# Substitutions in a minibinder against a carboxyltransferase domain-containing protein

The surface this binder covers combines a patch of strands, a loop rich in aromatic residues and prolines, and neighbouring loops carrying acidic side chains. It belongs to a carboxyltransferase domain-containing protein from Actinomycetes.

Target sequence: MNGTRRLRPAGERGLLIETPDDEDVHALATWLRAGTHGHRLVEIVPGPATVLVVGEPGTLADLARELERTAPFARAPEDAGPVTEVKVVYDGVDLDAVCAHSGLTRREVVEQHTGALSRVDYFGFSPGVWYANGVPGVLRVPRMDTPRTRVPEGAVAIANEYTSIYPGGTPGGWRIIGRSVSPSLWDPERTPPNLIDVGDRVRFVAVAP

The starting binder is a helical miniprotein of 66 residues: MKLEVYDIQLFFYLARKAKSVENLVDLMIEKFDKEEILSFLEFEAENDPSNRAYRVLLKKFKERVQ

Predicted complex (target, then binder):
């Protein structure tokens, strides 16, 4: 992105908004929901560097014109809401690599990760997988250059400002710092399958093996 | 023929909002081309075997569209 949004059709009833690097996808989605057109939109779907909007073609055309004259939204933290706790054993295969990259001790990595309150910005990658924004700057490490072929289910991982839990069996390049010992937040055999949503906060709690 | 990137983004949204796996299948039938979404589920279930979600969805989707 060249610092401006790129707007693309997404079928007859969709508008795909590609966000610039300095735009917070969550902030844009919130503005869309609360804005002039919000009540006429069918779906507002944040993703990595995108927001998909579903609605009537006329509404989408009006929205596109408004977006072209609206500056990108920088993120401000929201106030407290319900928090989902995830219990973690911090024995991840990449914990030492994260320590080496960050300059933090294992104890400090755990303190930084558990001390953060991360907000779910979007879902992607696999059914029920969320991306929670809130990893402290001192703990931020990039993805691995070469993704791991297979990541174990429940792997608690970080990449840059994001933390999440892997569903298992997938390739993945995030740094695995622990494993969740809490019940899965998405399960196809549960009603409803999903227990966490966009805007929810996540707190990780260290527990012993 | 493959789903577009925005179709996959919509699929993940439906998975987060669905009231049950059966409701998710109903929404998938409503929102996507049936042949394209079936091909997608078959591909993911084959290439991601530890992730039960795709196998459960594929099974339920086939049962519904048969």
């Amino acid at each position: 992105m060249n610092g401006t949004r790129r707007l693309r059709p997404a079928g007859e009833r969709g508008l795909l908004i590609e966000t610039p690097d300095d735009e917070d996808v969550h902030a844009l989605a919130t503005w869309l929901r609360a804005g002039t057109h919000g009540h006429r939109l069918v779906e507002i779907v944040p993703g990595p560097a995108t927001v998909l909007v579903v609605g009537e073609p006329g509404t989408l055309a009006d929205l596109a014109r408004e977006l072209e004259r609206t500056a990108p939204f920088a993120r401000a933290p929201e106030d407290a809401g319900p928090v989902t706790e995830v219990k973690v054993v911090y024995d991840g295969v990449d914990l030492d690599a994260v320590c080496a990259h960050s300059g933090l001790t294992r104890r400090e990595v755990v303190e930084q990760h558990t001390g953060a309150l991360s907000r779910v910005d979007y879902f992607g990658f696999s059914p029920g997988v969320w991306y929670a924004n809130g990893v402290p700057g001192v703990l931020r490490v990039p993805r691995m250059d070469t993704p791991r072929t297979r990541v174990p289910e429940g792997a608690v991982a970080i990449a840059n400002e994001y933390t999440s839990i892997y569903p298992g069996g997938t390739p993945g390049g995030w740094r695995i710092i622990g494993r969740s010992v809490s019940p899965s937040l998405w399960d196809p055999e549960r009603t409803p399958p999903n227990l966490i949503d966009v805007g929810d906060r996540v707190r990780f709690v260290a527990v012993a093996p | 023929m493959k789903l577009e990137v925005y179709d996959i983004q919509l699929f993940f949204y439906l998975a987060r909002k669905a009231k049950s796996v059966e409701n998710l299948v109903d929404l998938m039938i409503e929102k996507f081309d049936k042949e394209e979404i079936l091909s997608f589920l078959e591909f993911e279930a084959e290439n991601d075997p530890s992730n039960r979600a795709y196998r459960v969805l594929l099974k339920k989707f086939k049962e519904r569209v048969q």

All structures are modelled, and every outcome comes from comparing predicted interfaces, with nothing measured. Each trial alters the best binder so far, called the incumbent, and is judged against it.

## Tyr13Met + Lys31Met

What is the verdict on Tyr13Met + Lys31Met: tighter, looser or the same binding? Much looser, by prediction.

The binder's Tyr13, in helix 1, lies against the target's Glu43 and Val45 and hydrogen-bonds to Glu43, which Lys31 in helix 2 only grazes. Methionine offers neither ring, hydroxyl nor charge. The variant cannot be placed reliably, so the cause remains uncertain, and the starting design stays.

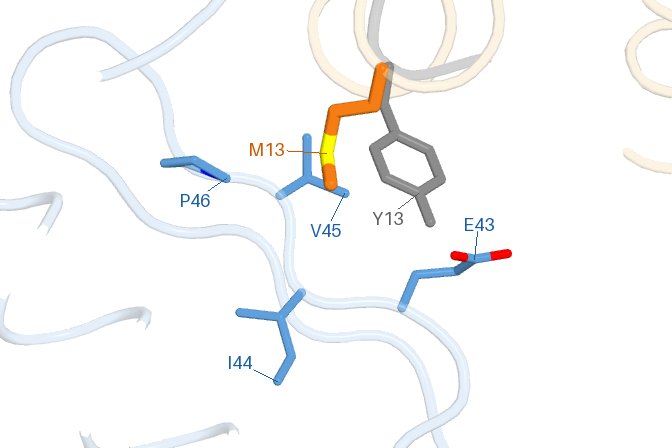
Tyr13Met laid onto the earlier pose near Glu43 and Val45, with the old side chain gray, the new one orange and target residues blue. Each close-up shows one of several predicted models, with close polar atoms joined by dashes; only those that persist from model to model count as bonds in the text.

## Phe12Tyr + Tyr54Phe

Would Phe12Tyr + Tyr54Phe make the binder better? Probably not; it looks worse.

Phe12 in helix 1 covers the target's loop from Gly124 to Pro127. Tyrosine also reaches Phe123 and hydrogen-bonds to the Phe125 backbone. In helix 4, Phe54 keeps the target's Pro127 and adds Ser126. However, the binder's Gln9 and Tyr13 lose hydrogen bonds to the target's Val45 and Glu43, suggesting that helix 1 shifts.

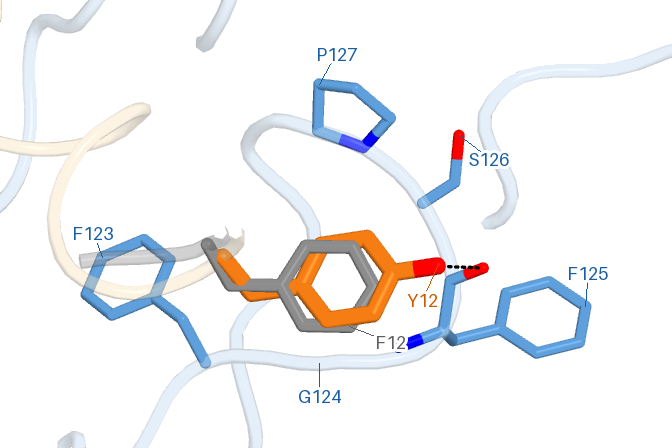
Phe12Tyr beside target residues Phe123 to Pro127.

## Tyr6His + Gln9Met

If Tyr6His + Gln9Met were adopted, would it be worth keeping? Not especially; predicted binding barely changes.

Both sit in helix 1. His6 still rests on the target's Ala10 and Leu52 but lacks tyrosine's hydrogen bond to the Gly11 backbone. Met9 trades hydrogen bonds with the target's Val45 and Thr50 for packing against Leu16 and Val45. Nonpolar contact may offset the lost bonds.

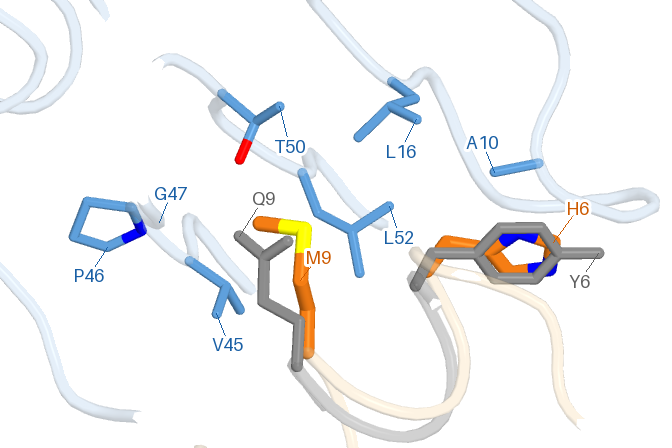
Tyr6His + Gln9Met among the target's Ala10, Leu16, Val45, Thr50 and Leu52.

## Phe12Tyr

Is Phe12Tyr alone a good idea or a bad idea? A bad idea here; predicted binding drops sharply.

The new hydroxyl group again comes with a hydrogen bond to the target's Phe125 backbone, but the ring leaves Pro127. The binder's Tyr6 and Gln9 lose their bonds to the target backbone, and Ala15 stops packing against the target's Trp186. In this incumbent, the added bond seems to cost the fit elsewhere.

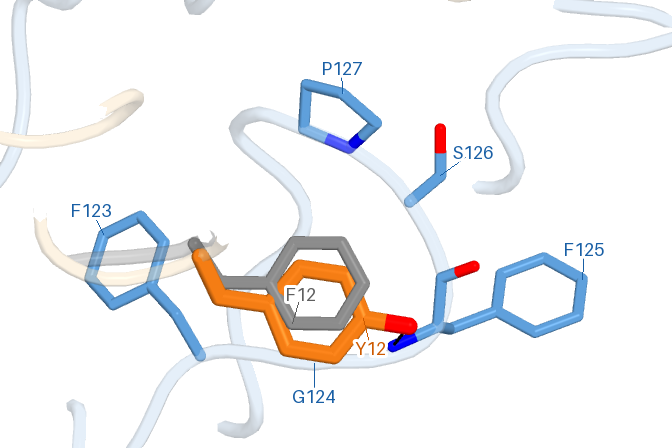
Phe12Tyr with the target's Phe123, Phe125 and Pro127.

## Arg16Tyr + Asn51Phe

Does Arg16Tyr + Asn51Phe bind tighter, looser or the same? Far looser, in the model.

Arg16 in helix 1 forms a salt bridge with the target's Asp197. Tyrosine gives this up, reaching toward Trp186 and bonding to the backbone of Gly128 and Val129. In the binder's loop, Phe51 replaces a hydrogen bond to the target's Ser126 with packing on Ser126, Pro127 and Pro167. Either ring could be responsible, and a broader contact evidently need not be a better one.

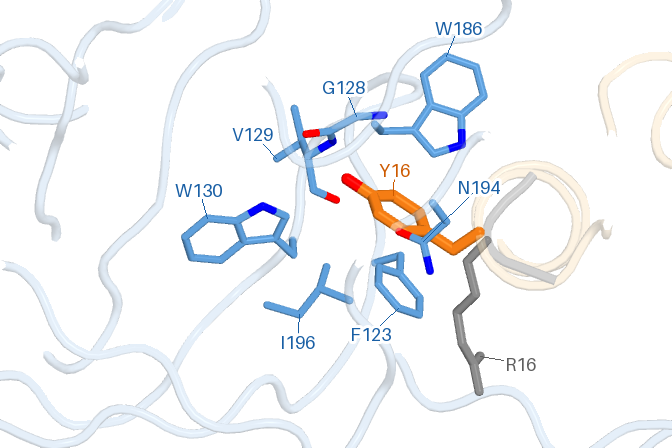
Arg16Tyr among the target's Phe123, Gly128, Val129 and Trp186.

## Val56Lys

Would Val56Lys improve the binder? Probably not; it looks much worse.

Val56 in helix 4 rests on the target's Pro188. Lysine keeps that contact and adds a hydrogen bond to the Pro188 backbone and a salt bridge to Glu189. Yet the binder's Arg52 loses its own bridge to Glu189, and Ala15 no longer packs on the target's Trp186. The new charge may merely displace an existing partner.

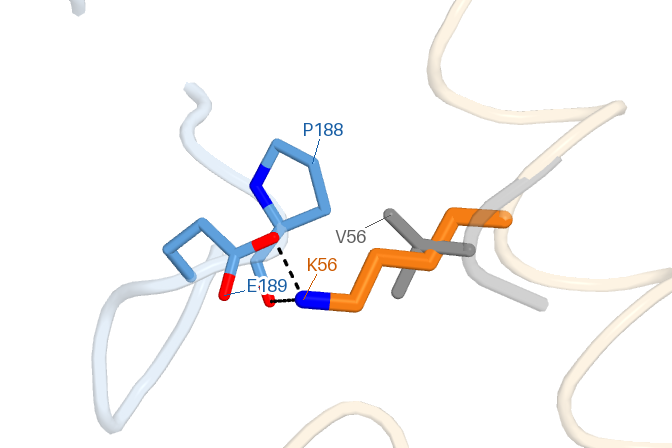
Val56Lys beside the target's Pro188 and Glu189.

## Ala15Leu + Asn51Thr

Would Ala15Leu + Asn51Thr be worth keeping? No, predicted binding declines steeply.

Ala15 in helix 1 nestles against the target's Pro127 and Trp186, with its backbone hydrogen-bonded to Trp186. Leucine touches both but loses the bond, perhaps because its bulk holds the helix away. Thr51 makes no stable contact, forfeiting asparagine's bond to the target's Ser126. The two effects cannot be separated.

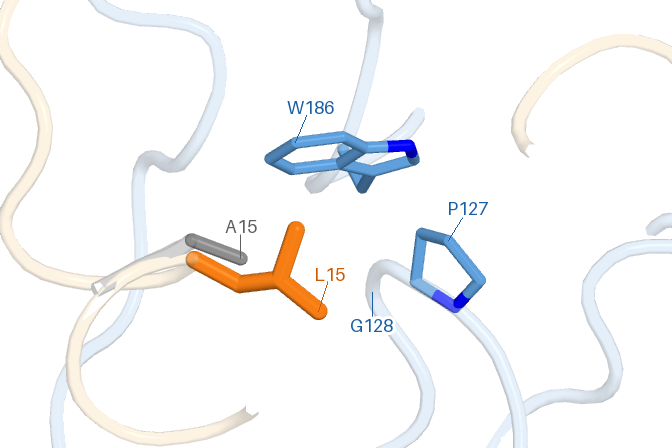
Ala15Leu next to the target's Pro127 and Trp186.

## Val21Leu

How about Val21Leu: good idea or bad? Bad; computed affinity falls a long way.

Either side chain, in helix 2, only brushes the target's Pro188 and Pro193, so direct contacts do not explain the result. The binder's Gln9 and Ala15 lose hydrogen bonds to the target's Val45 and Trp186, hinting that leucine changes how the helices sit.

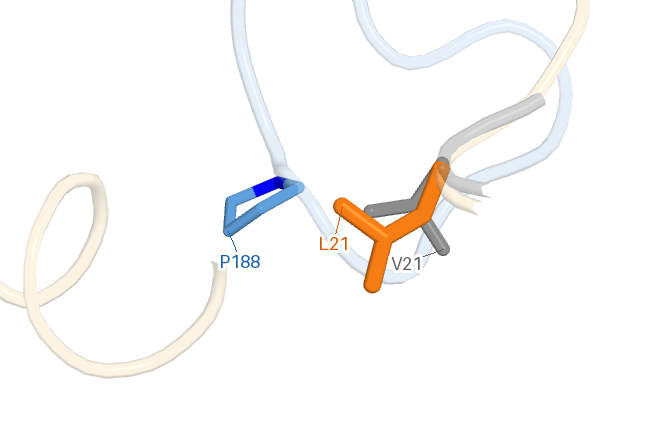
Val21Leu near the target's Pro188.

## Asp48Ser

What is the verdict on Asp48Ser? Tighter, by prediction, and it becomes the incumbent.

Asp48, in the binder's loop, lies against the target's Thr170, whereas serine just skims Gly169 and Thr170. The binder's Tyr54 gains contact with the target's Ser126, while Gln9 and Arg52 lose links to the target's Val45 and Glu189. These contacts do not readily explain the gain. An uncharged side chain may be easier to accommodate here, since a carboxylate is costly to shield from water.

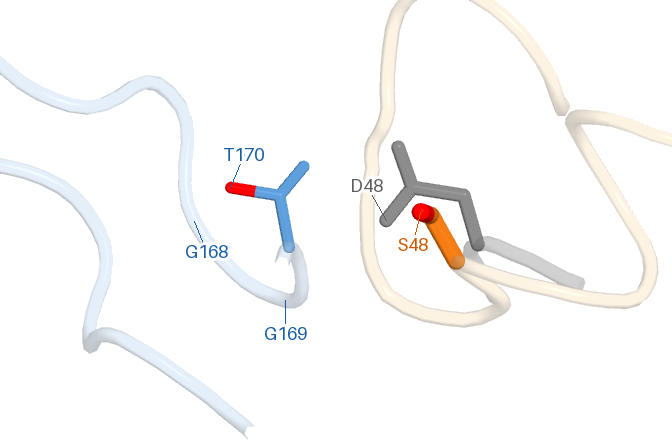
Asp48Ser beside the target's Gly168, Gly169 and Thr170.

## Phe11His + Ala15Lys

Would Phe11His + Ala15Lys make a better binder? Probably not; it looks far worse.

Both helix 1 residues originally press on the target's Pro127, and Ala15 also meets Trp186. The variant has no dependable pose. Polar groups plausibly suit this nonpolar spot poorly, and lysine, like leucine earlier, is much larger than alanine, though neither is tested alone.

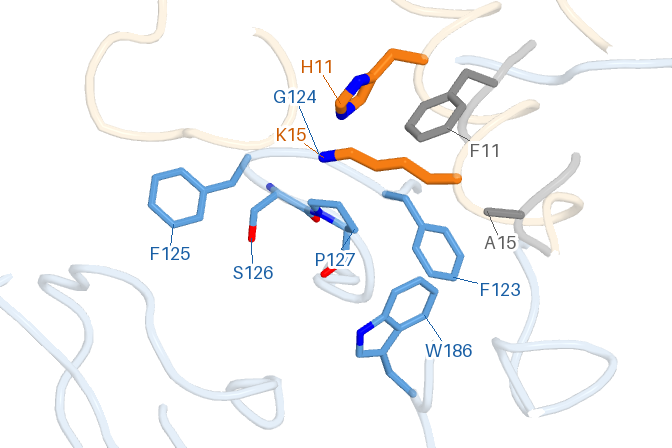
Phe11His + Ala15Lys near the target's Pro127 and Trp186.

## Ser48Asn + Leu57Glu

If Ser48Asn + Leu57Glu were adopted, would it earn its place? No, predicted binding declines greatly.

Ser48 sits lightly by the target's Gly169 and Thr170, and Leu57 in helix 4 scarcely reaches its Pro127. The model finds no convincing placement for the variant. Glutamate might disturb the binder's own hydrophobic packing, but this pair cannot establish that.

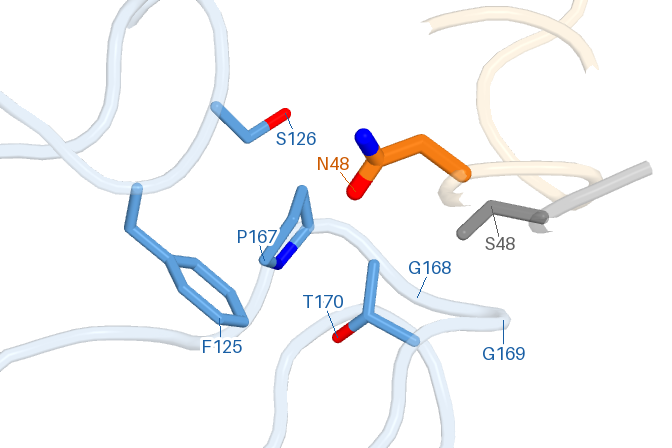
Ser48Asn laid onto the earlier pose, near the target's Ser126, Gly169 and Thr170.

## Arg16Ala + Ser50Gly

Is Arg16Ala + Ser50Gly a good idea or a bad one? A good idea; predicted affinity rises, and both substitutions join Ser48 in the new incumbent.

Ala16 surrenders the salt bridge to the target's Asp197 but keeps contact with Phe123 and its own backbone bond to Asn194. In the binder's loop, Gly50, like serine, hardly touches the target. Gln9 and Tyr54 of the binder gain bonds to the target's Val45 and Phe125 backbones, while Tyr13 loses its bond to the target's Glu43. Smaller residues may let the binder settle, though neither can be credited alone.

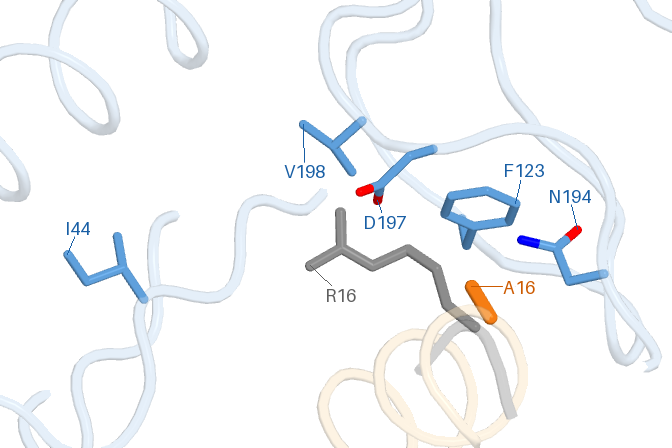
Arg16Ala with the target's Phe123, Asn194 and Asp197.

## Lys17Tyr

Tighter, looser or the same with Lys17Tyr? About the same, by prediction, so the incumbent stays.

Lys17 in helix 1 pairs its charge with the target's Asp197. Tyrosine instead hydrogen-bonds to Asp197 and the Val198 backbone and leans on Phe123. A neutral polar ring appears able to stand in for the salt bridge.

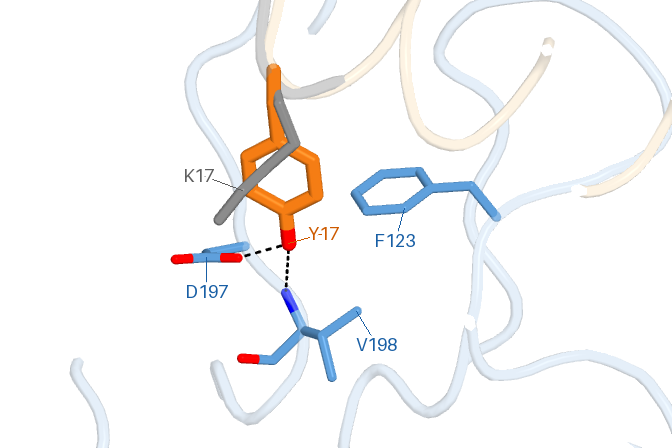
Lys17Tyr beside the target's Phe123, Asp197 and Val198.

## Phe12Tyr + Lys17Arg

Would Phe12Tyr + Lys17Arg improve the binder? Probably not; it looks unchanged.

Arg17 preserves the salt bridge to the target's Asp197. Tyr12 again bonds to the target's Phe125 backbone and retains phenylalanine's packing from Phe123 to Pro127. The earlier penalty is absent, so tyrosine's effect seems to depend on its surroundings, whether Arg17 or the substitutions already adopted.

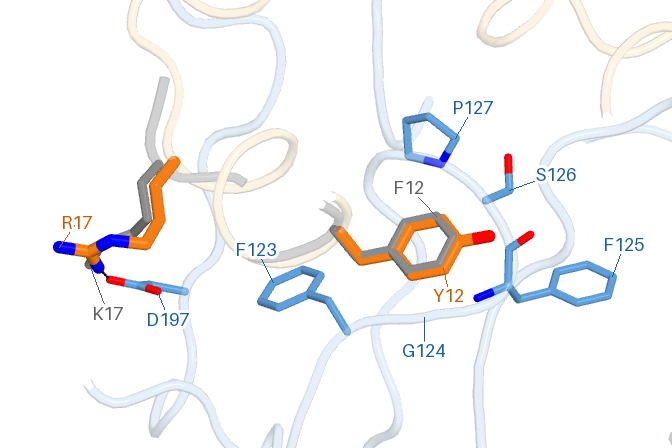
Phe12Tyr + Lys17Arg with the target's Phe123 to Pro127 and Asp197.

## Tyr6Arg + Ser48Asn

Would Tyr6Arg + Ser48Asn be worth adopting? Not especially; computed binding hardly moves.

Arg6 keeps the target's Ala10 but lets go of Leu52 and the Gly11 backbone. Asn48 rests on the target's Thr170, as serine does in this incumbent. Asparagine's acceptability here points toward Leu57Glu as the earlier problem, although the incumbent has since changed.

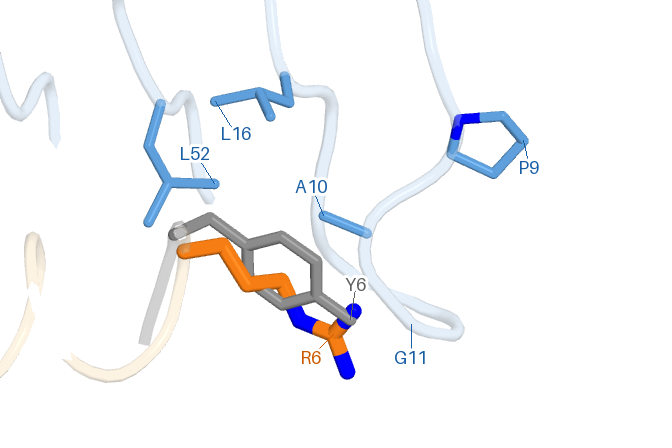
Tyr6Arg near the target's Ala10, Gly11 and Leu52.

## Tyr13Glu + Ala53Val

And Tyr13Glu + Ala53Val: good idea or bad? Bad; predicted binding drops.

Tyr13 now lies on the target's Val45 and Pro46. Glutamate keeps only Val45 and brings a negative charge close to Glu43, while the binder's Lys17 switches from the target's Asp197 to Glu43. Val53 in helix 4 touches the target's Pro127 and Trp186, as alanine does. Repulsion and loss of the ring are likely causes, though valine may contribute.

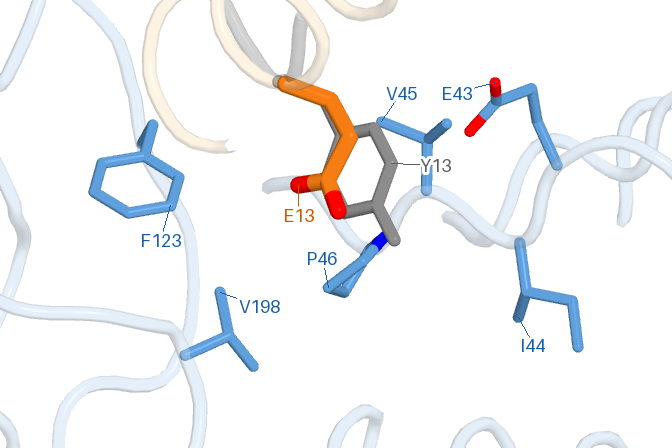
Tyr13Glu beside the target's Glu43, Val45 and Pro46.

## Arg52Asn

What is the verdict on Arg52Asn? Much the same binding, in the model.

Arg52 in helix 4 forms salt bridges with the target's Asp187 and Glu189, whereas asparagine only brushes Pro188. The binder's Leu24 gains contact with the target's Trp186. The bridges apparently add little, perhaps because water competes for these charges.

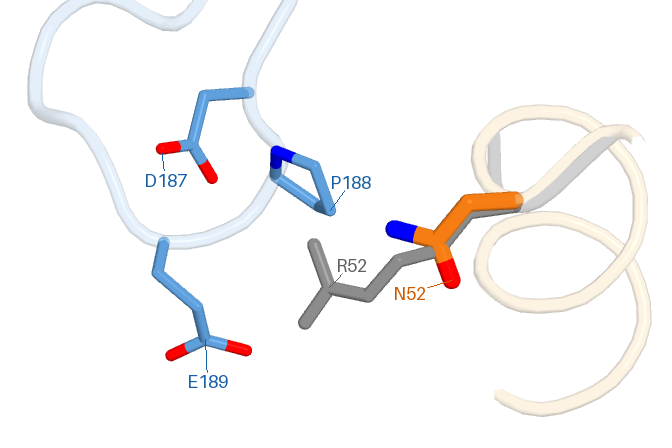
Arg52Asn near the target's Asp187, Pro188 and Glu189.

## Gln9Lys

Would Gln9Lys make the binder better? Probably not; it looks unchanged.

Lysine keeps the hydrogen bond to the target's Thr50 and exchanges the Val45 backbone bond and Gly47 contact for packing on Leu16. Together with the methionine variant, this suggests that the site accepts various long, flexible side chains.

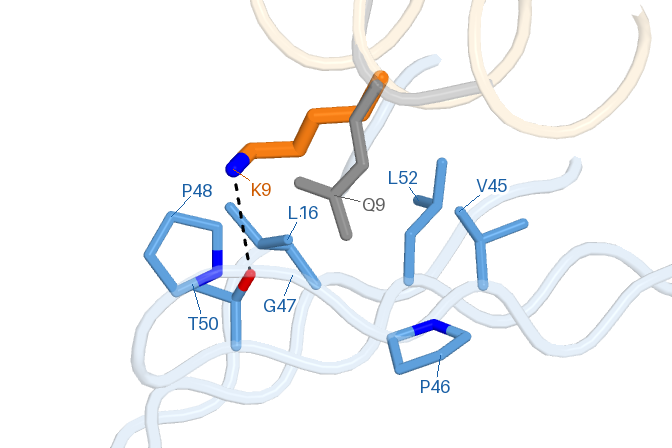
Gln9Lys among the target's Leu16, Val45, Gly47 and Thr50.

## What the predictions favor

The best design carries Arg16Ala + Asp48Ser + Ser50Gly. Its interface is confidently modelled, and it is predicted to bind far better than the start.

Final sequence: MKLEVYDIQLFFYLAAKAKSVENLVDLMIEKFDKEEILSFLEFEAENSPGNRAYRVLLKKFKERVQ

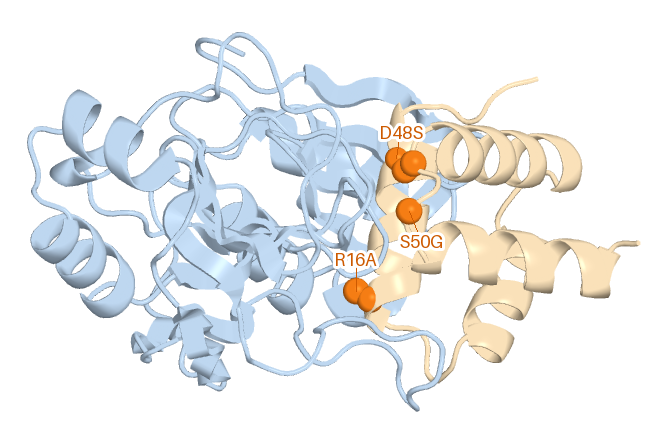
The final complex, with the target pale blue, the binder pale orange and side chains differing from the start as orange spheres.

The modelled interface centres on the target's Phe123 to Pro127 and Trp186, met by the binder's Phe11, Phe12, Ala15, Ala53 and Tyr54. The predictions favor keeping these rings and small nonpolar side chains, along with Tyr13 over the target's Val45 and Pro46, Asn51 bonded to its Ser126, and Val56 on its Pro188. Much of this evidence comes from paired substitutions.

They also favor a small, uncharged residue at binder position 48 and, as a pair, alanine at 16 and glycine at 50. Binder positions 6, 9, 17 and 52 appear tolerant.

The changes to avoid, by prediction, are bulk at binder position 15, new rings at 16 and 51 together, leucine at 21, lysine at 56, and acids at 13 or, less certainly, 57. Tyrosine at 12 is at best neutral. Overall, this target seems to reward a close nonpolar fit more than extra salt bridges or hydrogen bonds.